# Reshaping a minibinder for a TrmB domain

The target is an archaeal transcription regulator TrmB N-terminal domain-containing protein.

Target sequence: MSVSPLGKLIRGSASCSDLISCLYALNSTEIDIFFSLYGMEEITLERLSTAAGRDKSTIHRILEKLVSAGLCFKDTKAMEKGGFRNIYYTISPEKLIEKITYDAEKISEGLNSALKQFPENFASRTGLRKVI

Starting binder: SSNLSPAQLIAKARSLAQRLRDVVRERRRSGDRGDEEELELLEYLADEIDLNLGKYQRNPKWRELLEEIIEVGEQALQ

Structure prediction before any mutation:
Amino acid sequence: MSVSPLGKLIRGSASCSDLISCLYALNSTEIDIFFSLYGMEEITLERLSTAAGRDKSTIHRILEKLVSAGLCFKDTKAMEKGGFRNIYYTISPEKLIEKITYDAEKISEGLNSALKQFPENFASRTGLRKVI
Amino acid sequence: SSNLSPAQLIAKARSLAQRLRDVVRERRRSGDRGDEEELELLEYLADEIDLNLGKYQRNPKWRELLEEIIEVGEQALQ
């Protein structure tokens, strides 16, 4: 079993995949799907399901998770033959770098704030009062 | 499927959304400790089916998207 993405990050050995996995809570399958999107011309549920060899429910869940994280975007387009389809597109590499930088800075700020509050929050939650 | 009448498609969508919600309710009540994240996703799918059904009922051009989310919901129950 490999060390978790967070464990690799803490030890200073994280890849770009490990960083994204840690920041956005993506498992290895979701990461592989995310990176594969950059090789696709037009992303639809059906095409990605076929390309990945996974059922549409699994792919739909992954796409919605990526959209929620801001790593992917959904657009509904009218088809030439009538009707509508959902088309997905990925964040551009340049915007991804900007997003990761920003999100990592916000997470770092949140961690520091949580650490400052941890002794009191832990004491309150557990009833263990230590005066320092 | 592509051959269902509008009424049959509507009934199928409603039945599926209800079944998804019933599965979630039963698993929570019985203490079947599946992944709670999975149960939340099933609830989300039921809501998505209802949303897409509403769109279809207002505009039949939404049929293909409704059929797609139905297929997703059916596979999620397998």
């Amino acid at each position: 079993m490999s060390v978790s993405p967070l464990g690799k990050l803490i030890r200073g050995s994280a890849s770009c995949s490990d960083l994204i996995s840690c920041l956005y809570a993506l498992n290895s399958t979701e990461i592989d799907i995310f990176f594969s999107l950059y090789g696709m011309e037009e992303i639809t549920l059906e095409r990605l399901s076929t390309a990945a060899g996974r059922d549409k429910s699994t792919i739909h869940r992954i796409l919605e998770k990526l959209v929620s994280a801001g790593l992917c975007f959904k657009d509904t387009k009218a088809m030439e033959k009538g009707g509508f389809r959902n088309i997905y597109y990925t964040i551009s590499p340049e915007k991804l770098i900007e997003k990761i930088t920003y999100d990592a800075e916000k997470i770092s700020e949140g961690l520091n704030s949580a650490l400052k509050q941890f002794p009191e929050n832990f004491a309150s939650r557990t009833g263990l009062r230590k005066v320092i | 499927s592509s051959n269902l009448s509008p009424a049959q498609l509507i009934a199928k969508a409603r039945s599926l959304a209800q079944r998804l919600r019933d599965v979630v309710r039963e698993r929570r009540r019985s203490g079947d400790r599946g992944d709670e994240e999975e149960l939340e996703l099933l609830e989300y799918l039921a809501d998505e089916i209802d949303l897409n059904l509403g769109k279809y009922q207002r505009n039949p051009k939404w049929r293909e998207l409704l059929e797609e989310i139905i297929e997703v919901g059916e596979q999620a129950l397998q």

All structures and binding effects here come from computation, not from measurement.

## The binder's second and third helices

What happens if the binder changes L to D at position 65 and V to F at 72? Both sit in helix 3, L65 against the target's F84 and R85, V72 against its K56, S57 and H60.

Prediction: The mutant is far less likely to bind, by the model, and has no reliable pose. Charge at one packing site or bulk at the other could be responsible.

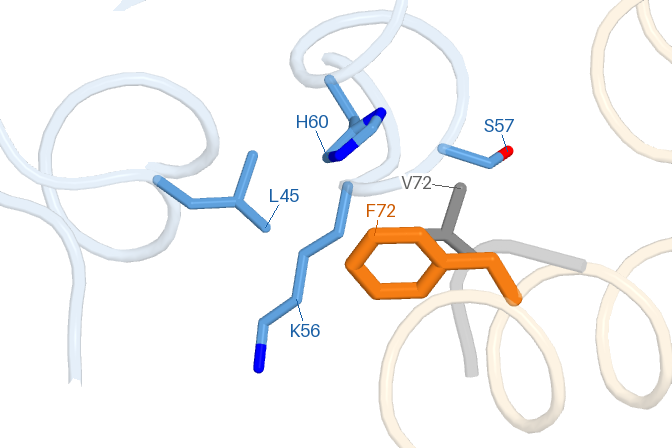
V to F at 72 near target L45, K56, S57 and H60, with the old side chain gray, the new one orange and target residues blue. In every panel, a dashed line is a polar contact in that particular model; the text follows the consensus of the predictions, so the two can differ.

What about Y to D at position 44, E to Q at 64 and E to A at 68? In helix 2, Y44 packs and hydrogen-bonds with the target's E64. The binder's own E64 grazes target G83 and F84, while E68 touches target L45.

Prediction: The effect is strongly negative, leaving the placement uncertain. Aspartate may repel the glutamate that tyrosine bonded to.

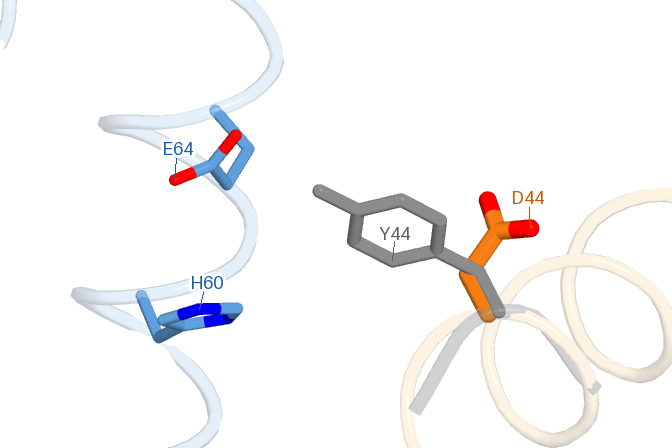
Y to D at 44, overlaid on the earlier pose, near target H60 and E64.

How do L to Q at position 45, L to K at 65 and E to H at 68 fare? The old residues brush target H60, meet F84 and R85, and touch L45, respectively.

Prediction: They come out far behind, without a convincing pose. Losing two leucines may weaken hydrophobic packing.

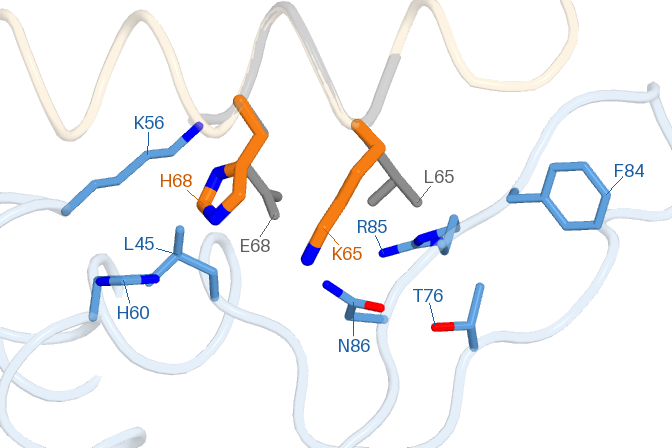
L to K at 65 and E to H at 68, overlaid on the earlier pose, near target L45, F84 and R85.

What of Y to H at position 44, E to Q at 64 and V to L at 72? These residues contact the target's E64, its G83 and F84, and its K56, S57 and H60, respectively.

Prediction: The trio is expected to hurt badly, and docking is uncertain. Histidine may lack tyrosine's reach, though no swap is isolated.

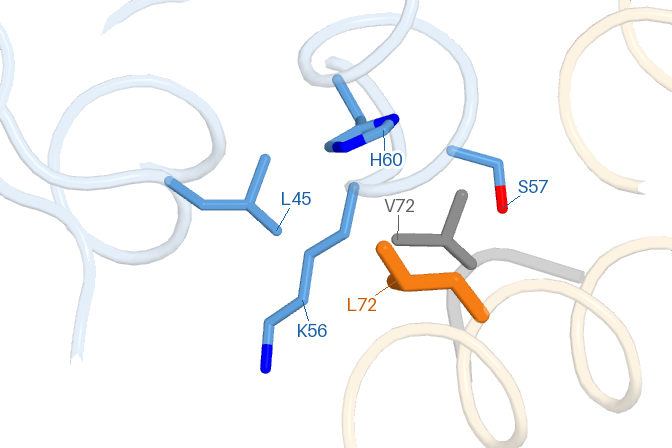
V to L at 72 near target K56, S57 and H60.

## Around the target's K56

What follows from E to G at position 64 and E to K at 71? Binder E64 skims target G83 and F84, and E71 forms a salt bridge with target K56.

Prediction: The pair is strongly deleterious, with no dependable pose. Lysine would face a like charge, and glycine can loosen a helix.

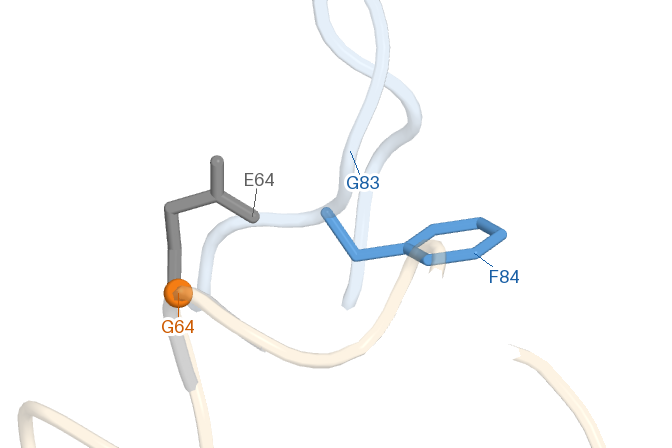
E to G at 64, overlaid on the earlier pose, near target G83 and F84.

How about E to F at position 71, Q to M at 75 and A to G at 76? E71 pairs with target K56, Q75 touches target D55 and hydrogen-bonds to the backbone of K56 and S57, and A76 grazes S57.

Prediction: Binding is much less likely, by the model, and the pose is unclear. The lost salt bridge is one possible cause.

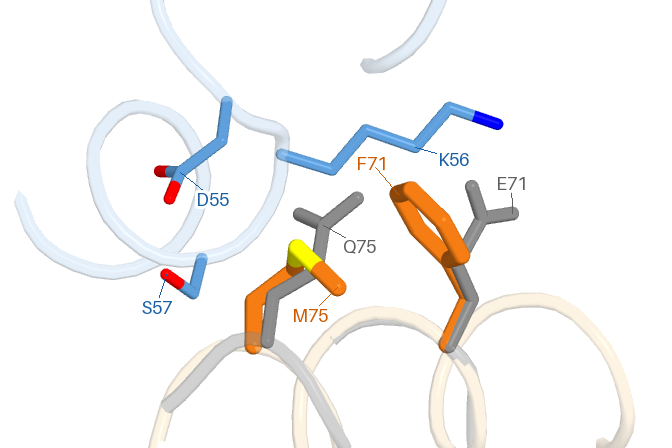
Q to M at 75 and E to F at 71, overlaid on the earlier pose, near target D55, K56 and S57.

What do L to I at position 65 and E to D at 71 do? L65 rests on target F84 and R85, and E71 pairs with target K56.

Prediction: The effect is very negative, with no trustworthy pose. Aspartate keeps the charge but may be too short.

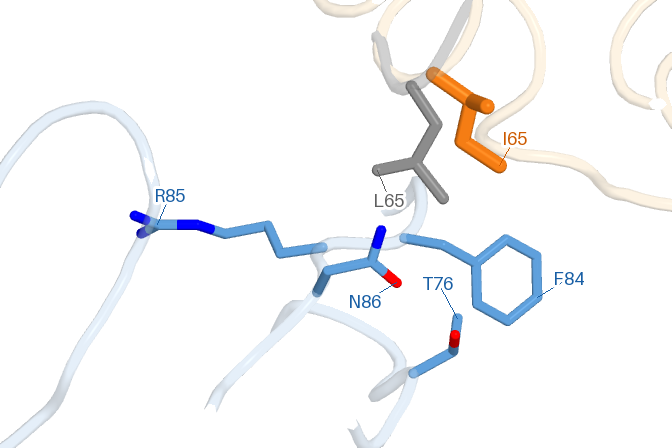
L to I at 65, overlaid on the earlier pose, near target F84 and R85.

And E to Q at position 71 alone, at the salt bridge to target K56?

Prediction: It comes out behind, lacking a clear pose. Glutamine has a similar size, so the charge probably matters.

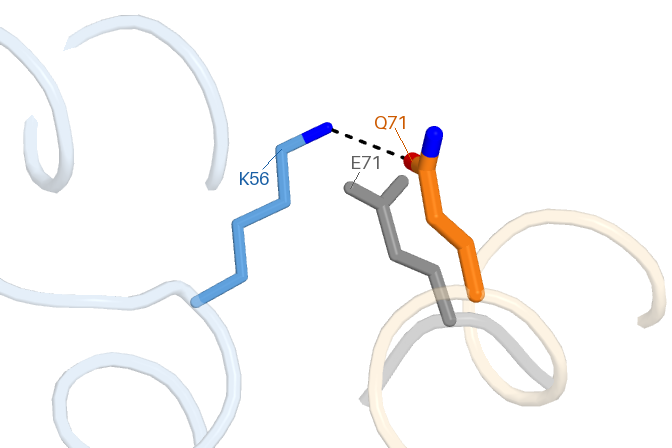
E to Q at 71 near target K56.

## Beside the target's R61 and K65

What does Y bring in place of E at position 37, where helix 2 lightly touches target K65?

Prediction: The swap is expected to hurt, and placement is uncertain. An acid may suit this positively charged patch better.

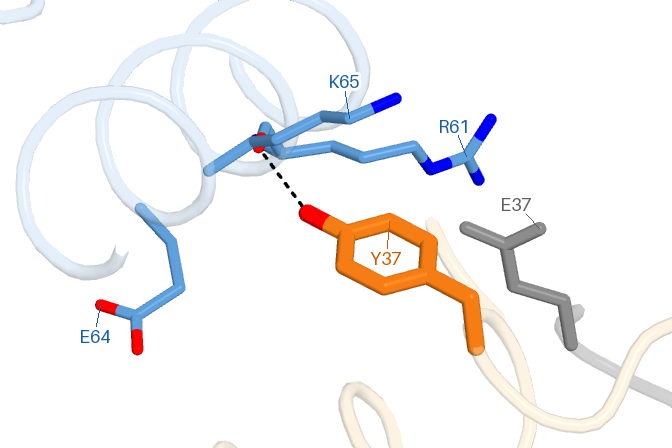
E to Y at 37 near target R61, E64 and K65.

What about E to L at position 37, L to M at 41 and Q to L at 75? E37 skims target K65, L41 leans on R61, and Q75 bonds to the target backbone at K56 and S57.

Prediction: The mutant is less likely to bind, by the model, with no settled pose. Lost polar groups may contribute. The starting design remains the current lead.

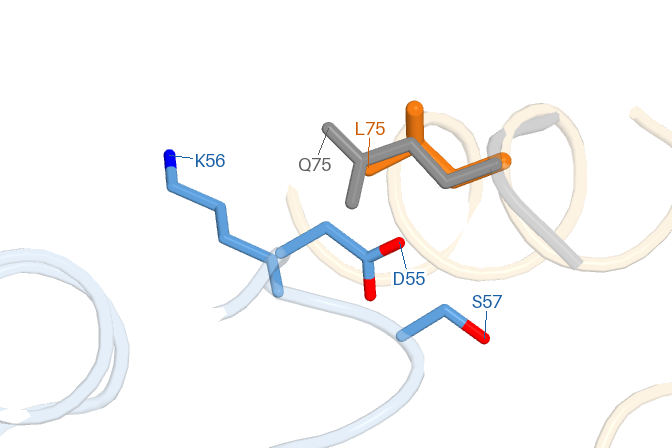
Q to L at 75 near target D55, K56 and S57.

## The target's F84 and H60

What happens with L to P at position 65, which lies against target F84 and R85?

Prediction: The swap is beneficial and gives a new current lead. Proline keeps the F84 contact, while binder E48 gains a hydrogen bond to target H60 and a salt bridge to K74. Proline usually disrupts helices, but here it may subtly reseat the binder.

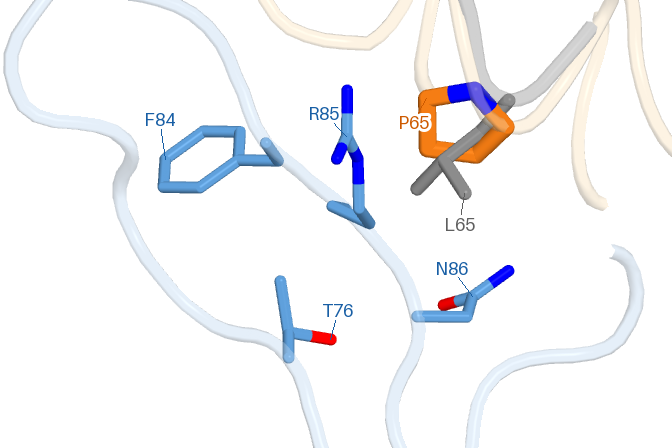
L to P at 65 near target F84 and R85.

How does this lead take V to F at position 72, Q to E at 75 and A to G at 76? All three contact target S57; V72 and Q75 also meet K56, and V72 meets H60.

Prediction: The mutant comes out far behind. F72 additionally reaches target L45, but the pose shifts. Binder Y44 gains contacts, E48 loses its bonds, and positions 75 and 76 lose steady contact. The larger ring may pry the helix away.

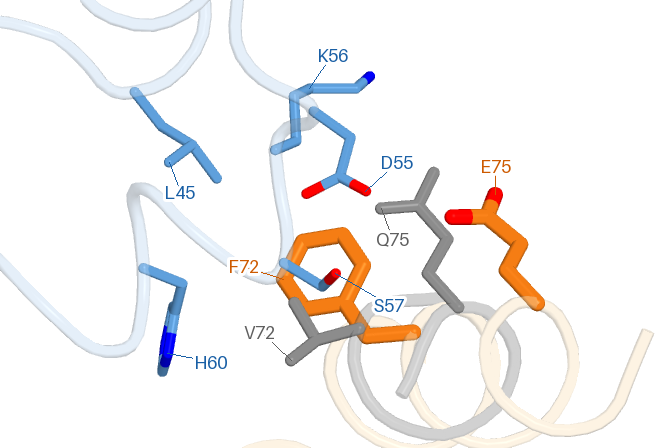
V to F at 72 and Q to E at 75 near target L45, K56, S57 and H60.

What about L to Y at position 41, which rests on target R61?

Prediction: The swap is strongly deleterious, with no credible pose. The ring may not fit in this setting.

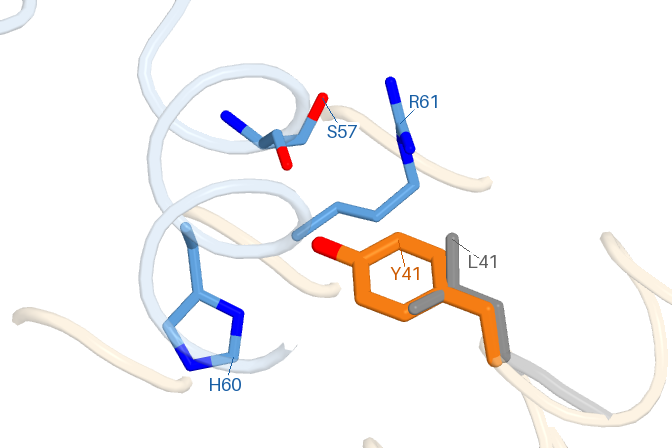
L to Y at 41, overlaid on the earlier pose, near target H60 and R61.

What comes of K to E at position 61, P to I at 65 and V to T at 72? Binder K61 touches target G83 and F84, with a backbone hydrogen bond to F84. P65 also meets F84, and V72 meets K56, S57 and H60.

Prediction: The effect is heavily negative, and docking is unresolved. The charge reversal or the more polar threonine could be at fault.

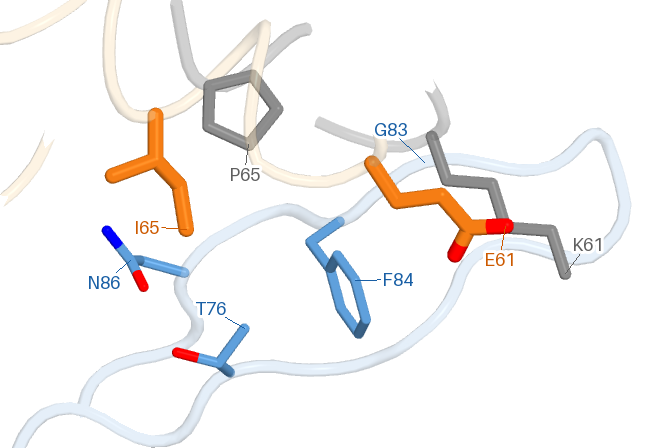
K to E at 61 and P to I at 65 near target G83 and F84.

What if L to Y at position 41 joins N to Y at 59 and I to Y at 69? L41 touches target R61, the loop residue N59 brushes F84, and I69 lies on H60.

Prediction: The trio comes out ahead and becomes the current lead. Y41 hydrogen-bonds to target H60, displacing binder E48 as its partner, and packs against H60 and R61. Y69 bonds to target K74, while Y59 has no lasting contact. Since Y41 alone fared poorly, it apparently depends on one or both companions.

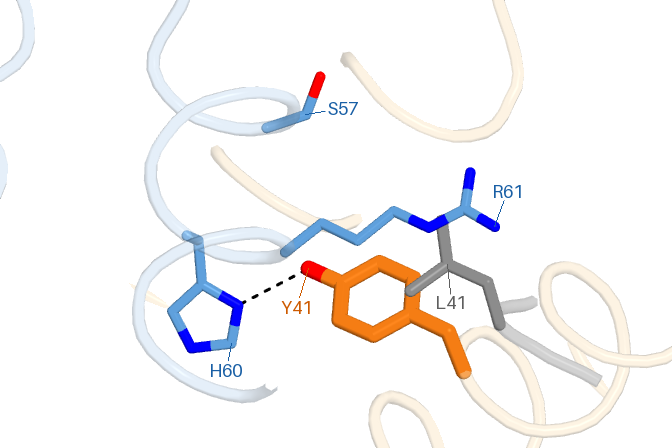
L to Y at 41 near target S57, H60 and R61.

How about P to M at position 65 and V to D at 72? P65 touches target F84, and V72 nestles against K56, S57 and H60.

Prediction: The pair is expected to hurt greatly, leaving no firm pose. Burying aspartate is plausibly costly.

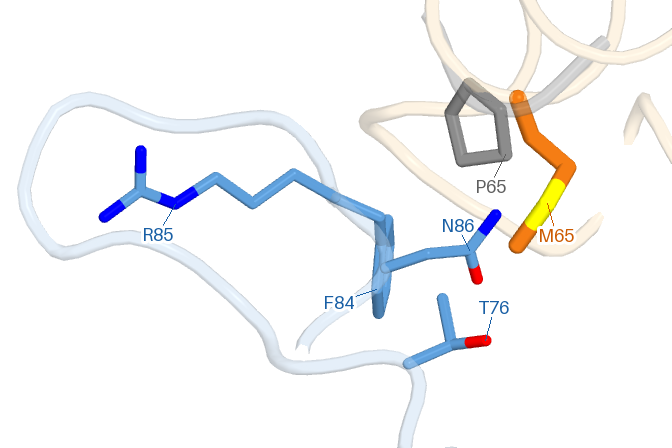
P to M at 65, overlaid on the earlier pose, near target F84 and R85.

## The far end of helix 3

What does Q to E at position 75 do? Q75 hydrogen-bonds to the target backbone at K56 and S57.

Prediction: The swap is neutral and is not kept. E75 retains those bonds and adds one to S57, but repulsion from target D55 may offset the gain.

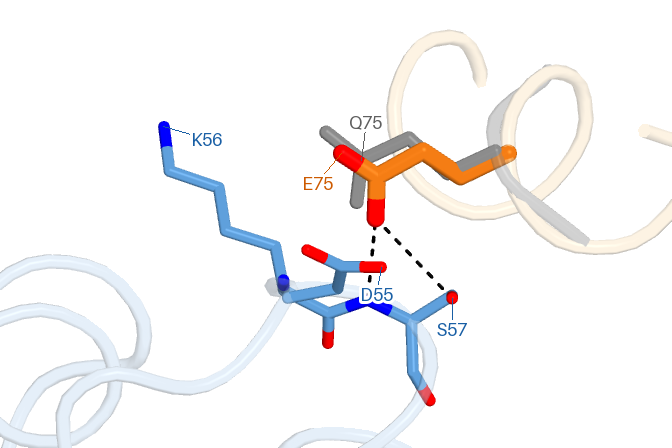
Q to E at 75 near target D55, K56 and S57.

What about P to I at position 65, beside target F84, with Q to M at 75, the residue holding those backbone bonds?

Prediction: The effect is positive, and both swaps enter the current lead. I65 touches target F84 and R85, while M75 trades hydrogen bonds for packing on K56. Better nonpolar contact may outweigh the losses, which include binder E68's bond to target N86. Both swaps appeared in earlier losing mutants, so context seems to matter.

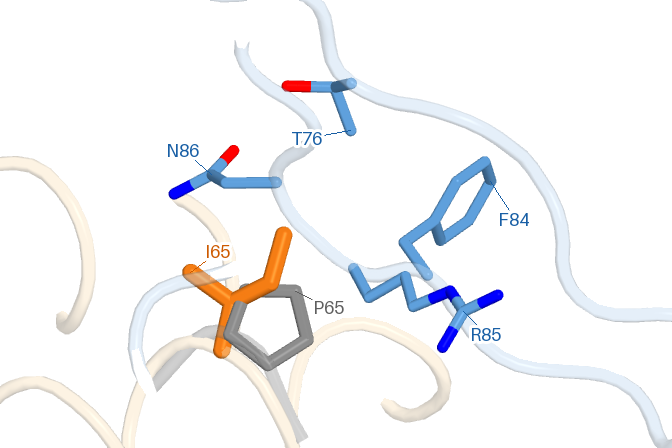
P to I at 65 near target F84 and R85.

And A to E at position 76, which just reaches target S57?

Prediction: The mutant is less likely to bind, by the model. E76 packs against target S57 and forms a salt bridge with R61, so the contacts do not explain the decline.

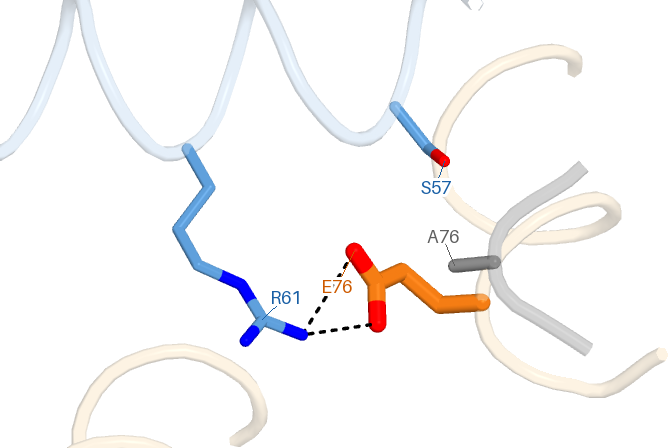
A to E at 76 near target S57 and R61.

## What this target wants

The best design carries Y41, Y59, I65, Y69 and M75. It comes out far ahead of the start in the prediction, with a confidently modelled interface.

Final binder: SSNLSPAQLIAKARSLAQRLRDVVRERRRSGDRGDEEELEYLEYLADEIDLNLGKYQRYPKWREILEEYIEVGEMALQ

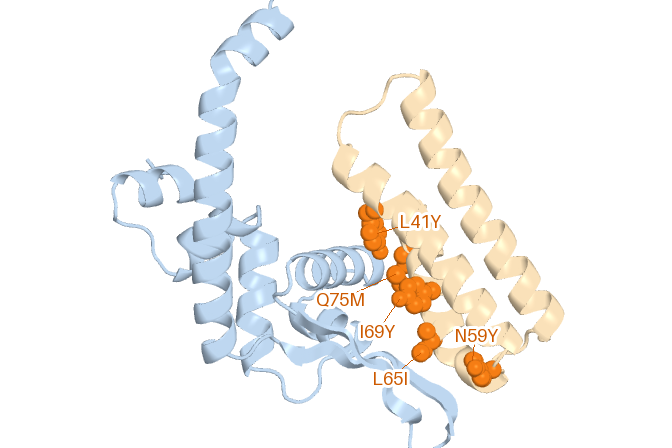
The final complex, with the target pale blue, the binder pale orange and changed side chains as orange spheres.

The predictions favor binder acids facing the target's positive charges: E71 at K56, E37 at R61 and K65, and E48 at K74. Binder tyrosines supply hydrogen bonds, Y44 to target E64, Y41 to H60 and Y69 to K74, though Y41 is favored only alongside the other tyrosine swaps.

Around target F84, the model favors packing by binder K61, W62 and a nonpolar residue at 65. Compact V72 suits target S57 and H60, while position 75 accepts polar bonding or, together with I65, methionine packing.

The predictions argue against removing the acid at 37 or 71, or adding one at 76. Replacing Y44 or V72, or putting charge at 65, also looks risky, although those swaps were only tried in combination.